Scientist: The target is a bacterial acyl carrier protein: MSNVEERVKKIVAEQLGVKPEDMVNANDSSFVDDLGADSLDTVELVMALEEEFECEIPDDEAEKITTVQQAIDYVTKNAS

The starting antibody Fv, numbered sequentially along each chain, is: VH: QVQLVQSGAEVKKPGASVKVSCKGSGYTSTNDGIHWVRQAPGQRLEWIGEILPGTGRAKYNQKFKGRVTLTVDISASTAYMELSSLRSEDTAVYYCARLILTTRSFRTIWGQGTLVTVSS VL: DVVMTQSPLSLPVTPGEPASISCRSSQSVLLGSILNLLNWYLQKPGQSPQLLIYGASNRASGVPDRFSGSGSGTDFTLKISRVEAEDVGVYYCMQLFKSQLTFGQGTKVEIK

Predicted structure:
Amino acid sequence: MSNVEERVKKIVAEQLGVKPEDMVNANDSSFVDDLGADSLDTVELVMALEEEFECEIPDDEAEKITTVQQAIDYVTKNAS
Amino acid sequence: QVQLVQSGAEVKKPGASVKVSCKGSGYTSTNDGIHWVRQAPGQRLEWIGEILPGTGRAKYNQKFKGRVTLTVDISASTAYMELSSLRSEDTAVYYCARLILTTRSFRTIWGQGTLVTVSS
Amino acid sequence: DVVMTQSPLSLPVTPGEPASISCRSSQSVLLGSILNLLNWYLQKPGQSPQLLIYGASNRASGVPDRFSGSGSGTDFTLKISRVEAEDVGVYYCMQLFKSQLTFGQGTKVEIK
């Protein structure tokens, strides 16, 4: 319901080609396992999040971000 | 991680199938796909597809769709590429490769290659 | 599909002299205005390809500084400032935009 949640889900849907309706309950969805991301899709997603939220996601933090909720949590904590 | 180790050279007749293995370590990561690439004599490197070890999902170059199957055995840390209905133009060295990429770095780890020869 | 075109396809060089290899893509491989999804590989005789340059301009670990890459979007260049005997082999550019790998035709660098 938060603005961050909506913005993250929009980015995920656009980057991974997921329908907006399928993102509504996708908070615990894995990018790879549930949403079909390959390794390059994950890099593209991280870059899109960095651009949208004007934050940096170091490689070791990006590796830990494997679900939609984890992306929401990270940018909520670290966005400027 | 040092290298991916592939199975040995194969000689096949047209119409047969071949299954090439690619043994590595640490196939527990779901983000680092295993790519398959081939190189026919005197030709460029050609992408065959990618498999994600954690899910078993694969993507294929459309040129090969219907003839190639990528699989992985996580417990054996081994990926496999099977190519069916072989033709003489499938004669090539087949490589597996692991692309480890982030927004700030790229690494590639290649198998040693497996020569597959298709001849009458 | 993205088509990668290299030139020249054959490049005989004298040791100690520079070499330059061009790679063009049929579509931009620039992600987010900052990351070119373009790598350069060297395949020495009888070996697997090895990474030289990633992201168009970044040298991979252990690659000598005589190798440099430049360019953006669709036009890319690999330069070797002073060719050494160990540099012989076939050089490939590769794009990875849209989750597909596409290689150029290769440029064979050999000592003349």

Colleague: All structures and binding outcomes here are computed predictions, not measurements.

Scientist: Heavy L52 in CDR-H2 rests against target D38. Does heavy L52P improve binding, or is it a liability?

Colleague: It's a predicted liability, so the starting design remains the incumbent. No reliable pose emerges; proline may distort the loop.

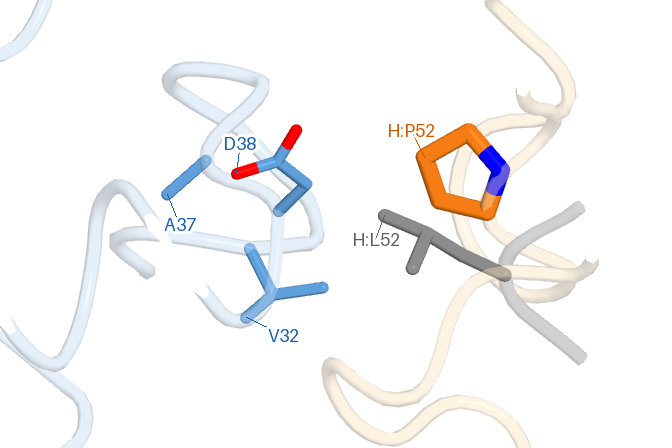
Heavy L52P, old side chain gray and new orange, with target V32, A37 and D38 in blue. Only one of the repeated predictions is pictured each time, with dashes for its possible hydrogen bonds; the text counts only contacts that most of the models share.

Scientist: Heavy N31 in CDR-H1 touches target V32, and light S99 in CDR-L3 hydrogen-bonds to target D38. Is heavy N31D + light S99R a better binder than the incumbent?

Colleague: No, it's predicted to be poorer. With its placement uncertain, neither mutation can be singled out.

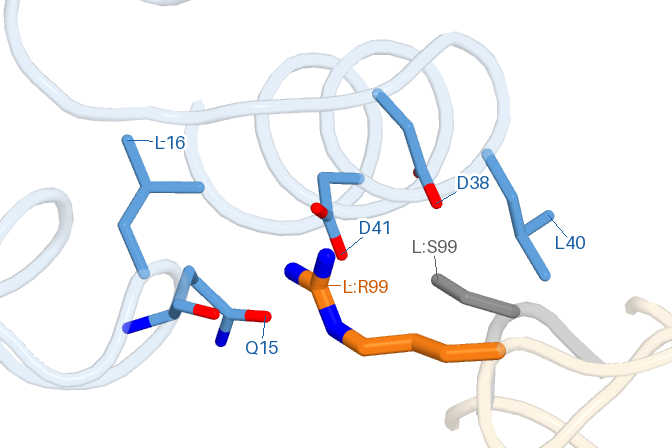
Light S99R, overlaid on the earlier pose, with target D38, L40 and D41.

Scientist: Light I34 in CDR-L1 lies against target M47. Would I regret ordering light I34T?

Colleague: Not really; predicted binding is about unchanged, and the incumbent stays. Threonine only grazes target M47, suggesting that isoleucine's packing contributes little.

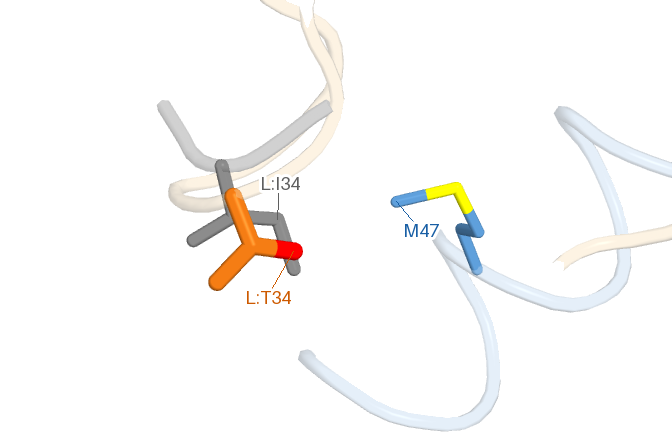
Light I34T with target M47.

Scientist: Heavy N31 touches target V32, while heavy L101 in CDR-H3 meets target L40 and V43. Is heavy N31S + heavy L101I an upgrade or a downgrade?

Colleague: A sideways move in the predictions, and not kept. Serine makes only glancing contacts, and isoleucine shifts to target S39. Both changes are conservative, which may explain the tolerance.

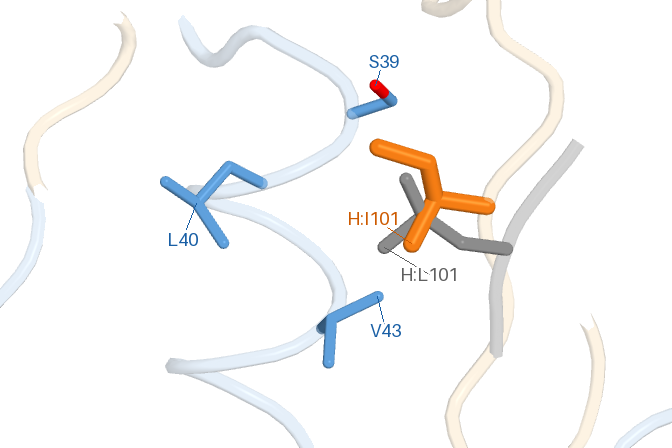
Heavy L101I with target S39, L40 and V43.

Scientist: Light F97 in CDR-L3 just brushes target L40. Does light F97R help binding or hurt it?

Colleague: Neither; it's modelled as neutral and left behind. Arginine finds no steady partner, so its charge probably goes unused.

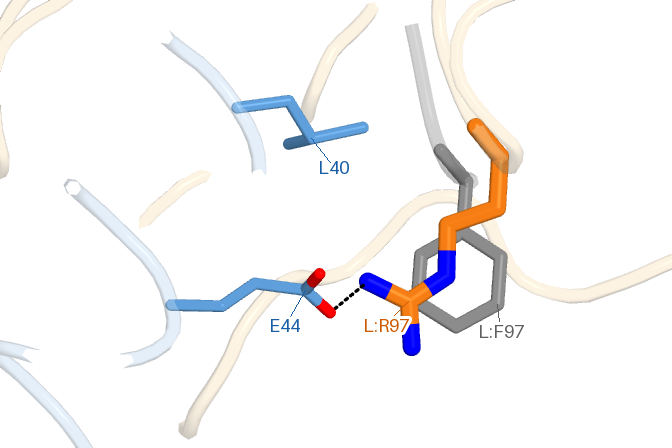
Light F97R with target L40 and E44.

Scientist: Heavy G33 in CDR-H1 grazes target S39, and heavy L101 contacts target L40 and V43. Does heavy G33L + heavy L101N bind better than the incumbent?

Colleague: No, it's expected to bind worse, and it has no dependable pose. Crowding at the glycine site or a polar group facing hydrophobic residues could be responsible.

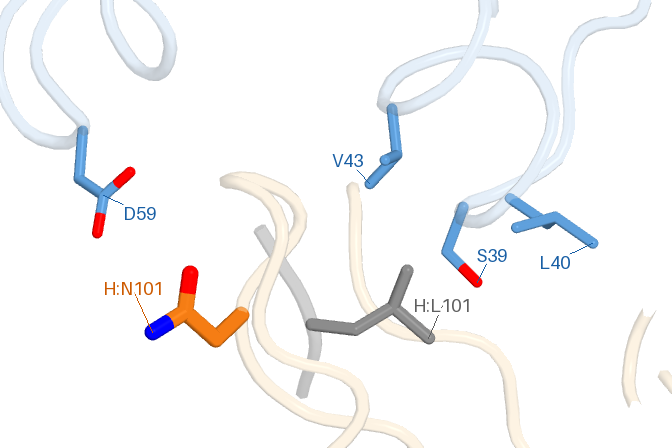
Heavy L101N, overlaid on the earlier pose, with target S39, L40 and V43.

Scientist: Back to light I34, against target M47. Is light I34R an order I'd regret?

Colleague: No, predicted binding improves, making this the incumbent. Arginine keeps the target M47 contact and adds a salt bridge to target E50, while light S33 gains a hydrogen bond to target E51. Its long stem and charged tip seem to suit a hydrophobic patch edged with acids.

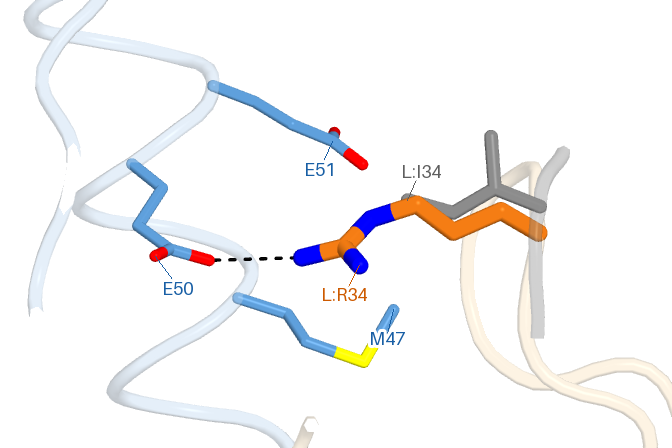
Light I34R with target M47, E50 and E51.

Scientist: Heavy G33 skims target S39, and light S99 hydrogen-bonds to target D38. Is heavy G33L + light S99V an upgrade or a downgrade?

Colleague: A predicted downgrade, so it's dropped. Leucine reaches target D38, but valine cannot supply serine's hydrogen bond, and bonds to target S39 and E51 disappear elsewhere. Those losses may outweigh the added packing.

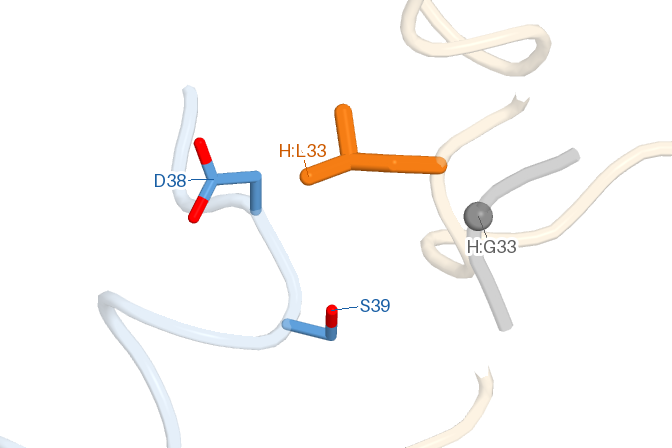
Heavy G33L with target D38 and S39.

Scientist: Heavy T103 in CDR-H3 nestles against target V43, V46 and M47; light L35 in CDR-L1 shares that methionine. Is heavy T103K + light L35F an improvement or a liability?

Colleague: A liability, as modelled, and the incumbent holds. Lysine leaves target V43 but gains a salt bridge to target E50 and a hydrogen bond to the target I57 backbone. Phenylalanine still meets the methionine. These contacts don't readily explain the decline.

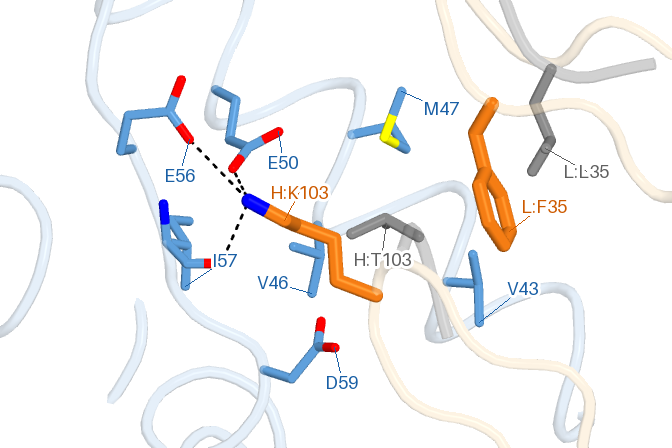
Heavy T103K + light L35F with target V43, V46, M47, E50 and I57.

Scientist: Heavy E50 in CDR-H2 sits near the like-charged target D38 and hydrogen-bonds to target S39; light L35 touches target M47. Is heavy E50L + light L35V the better binder?

Colleague: No, it's computed to be poorer and isn't kept. Leucine removes the charge repulsion but also the hydrogen bond, while valine still reaches target M47. Either the lost bond or valine's smaller size might be the cost.

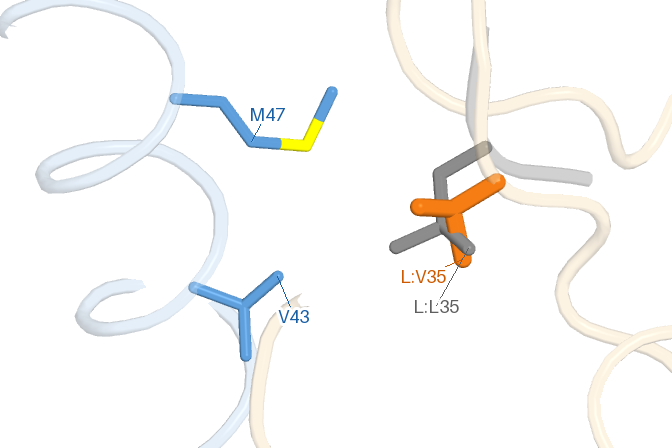
Light L35V with target V43 and M47.

Scientist: This round changes only heavy T103, which sits on target V43, V46 and M47. Would I regret heavy T103N?

Colleague: Probably; predicted binding worsens, so threonine stays. Asparagine merely brushes target V43, D59 and E63. Threonine's branched shape and methyl group likely fit the hydrophobic helix face better than an amide does.

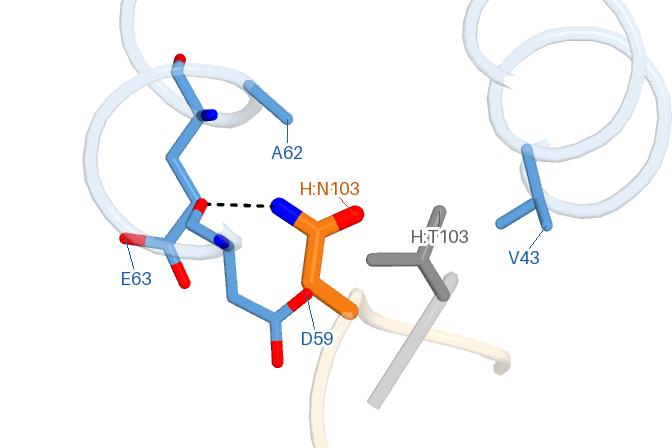
Heavy T103N, with the old binder overlaid on the new pose, and target V43, D59 and E63.

Scientist: Light L37 in CDR-L1 leans on target L40. Is light L37R an upgrade or a downgrade?

Colleague: A large predicted downgrade, and it's discarded. There is no trustworthy pose, but a bulky charged group plausibly fits badly where two leucines meet.

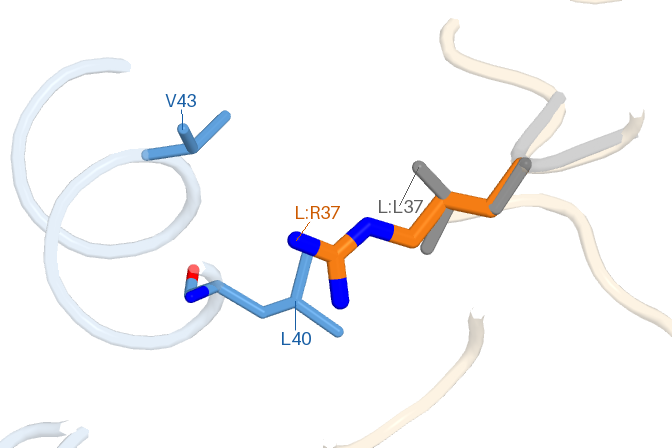
Light L37R, overlaid on the earlier pose, with target L40 and V43.

Scientist: Heavy G54 in CDR-H2 has no lasting target contact. Does heavy G54R improve binding or impair it?

Colleague: It improves predicted binding and becomes the incumbent. Arginine lies against target V32 and forms a salt bridge with target D33, which heavy T55 stops packing against. The gain could come from those new contacts or simply from replacing a flexible glycine.

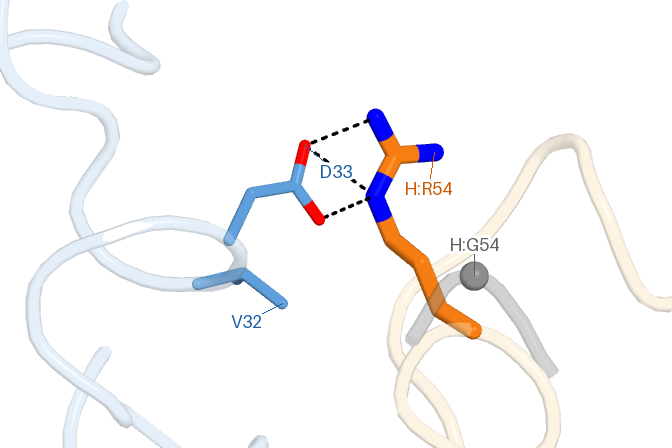
Heavy G54R with target V32 and D33.

Scientist: Next door, heavy T55 now touches target V32, while light G32 in CDR-L1 grazes target M47. Does heavy T55V + light G32R beat the incumbent?

Colleague: Yes, it's predicted to bind better, and both mutations carry forward. Valine covers target V32 and D33, though heavy R54 loses its hold on the former. Light R32 lies along target E44, M47 and A48, forming salt bridges with target E44 and E51. That charge match looks favorable, but neither mutation can take sole credit.

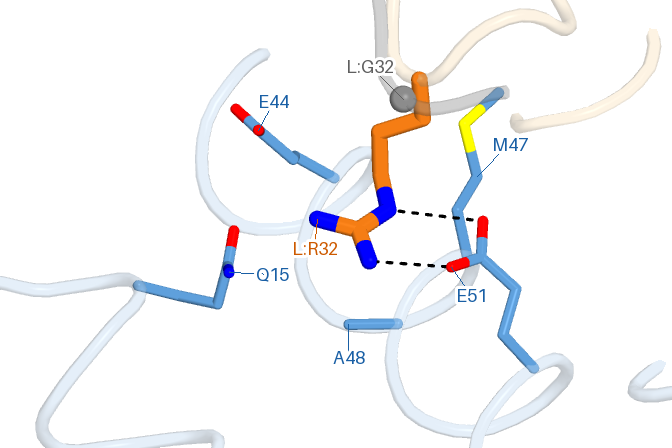
Light G32R with target E44, M47, A48 and E51.

Scientist: Heavy R57 in CDR-H2 hydrogen-bonds to the backbone of target V32 and A37 and rests on target G36. Would I regret ordering heavy R57K?

Colleague: Probably; modelled binding gets far worse, so arginine stays. Lysine only skims target L16, and heavy L52 loses its packing against target D38. Arginine's broad guanidinium group can likely span backbone carbonyls that lysine's single amine cannot.

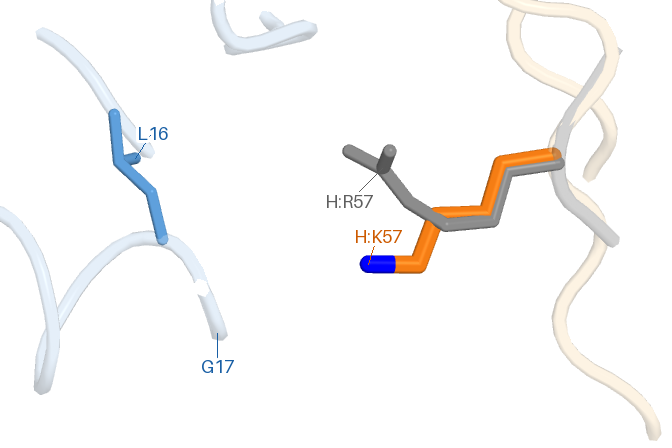
Heavy R57K, with the old binder overlaid on the new pose, and target L16 and G17.

Scientist: Heavy T103 still meets target V43, V46 and M47, while light L101 in CDR-L3 has no stable target contact. Is heavy T103M + light L101Y an upgrade or a downgrade?

Colleague: A steep downgrade in the predictions, and not adopted. Methionine contacts target M47 and E50 but leaves both valines, and tyrosine finds no target partner. Lost packing may matter, though tyrosine could also disturb the antibody itself.

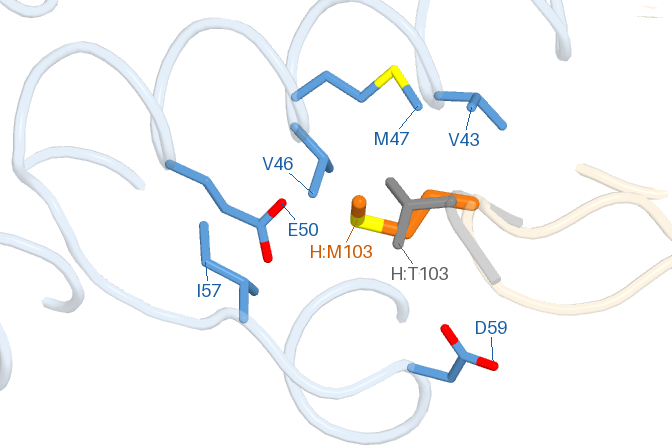
Heavy T103M with target V43, V46, M47 and E50.

Scientist: Heavy R54 forms a salt bridge with target D33. Does heavy R54S improve binding, or is it a liability?

Colleague: Neither; it's predicted to be neutral, and the incumbent stands. Serine scarcely reaches target V32 and D33, so the bridge appears dispensable in this background.

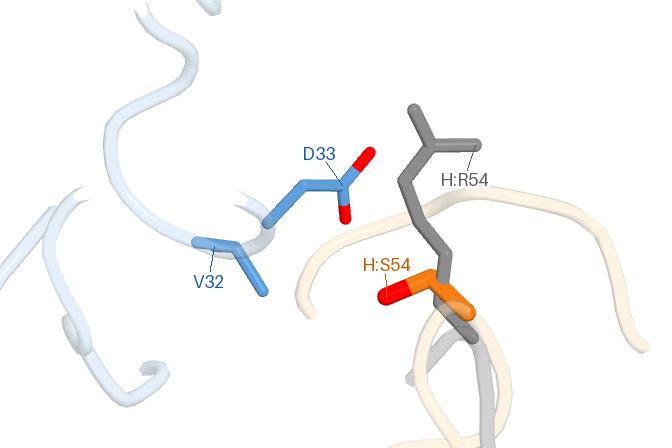
Heavy R54S with target V32 and D33.

Scientist: Which design is best overall?

Colleague: The one carrying heavy G54R + heavy T55V + light G32R + light I34R. It's predicted to bind far better than the start, with moderate confidence in its interface: VH: QVQLVQSGAEVKKPGASVKVSCKGSGYTSTNDGIHWVRQAPGQRLEWIGEILPRVGRAKYNQKFKGRVTLTVDISASTAYMELSSLRSEDTAVYYCARLILTTRSFRTIWGQGTLVTVSS VL: DVVMTQSPLSLPVTPGEPASISCRSSQSVLLRSRLNLLNWYLQKPGQSPQLLIYGASNRASGVPDRFSGSGSGTDFTLKISRVEAEDVGVYYCMQLFKSQLTFGQGTKVEIK

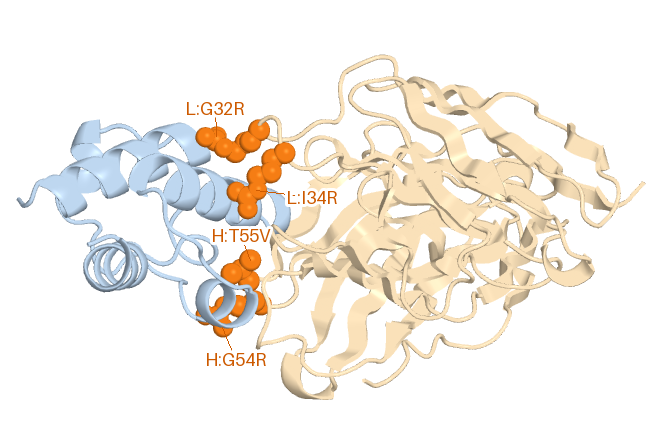
The final complex, target pale blue and binder pale orange, with side chains that differ from the start as orange spheres.

Scientist: What does this target want from a binder?

Colleague: The predictions favor packing against target L40, V43, V46 and M47, with positive charges reaching the neighboring glutamates. That means arginine at light 34, and probably at light 32, whose support comes only alongside heavy V55. They also favor compact threonine at heavy 103, leucine at light 37, and arginine specifically at heavy 57 to grip the target backbone. Heavy 54 accepts arginine or serine, and paired mutations tentatively support keeping light S99 for its hydrogen bond.

They disfavor proline at heavy 52, asparagine and possibly longer side chains at heavy 103, and indiscriminate positive charge. Although the target is acidic, arginine brings no predicted gain at light 97 and a large loss at light 37, opposite hydrophobic target L40.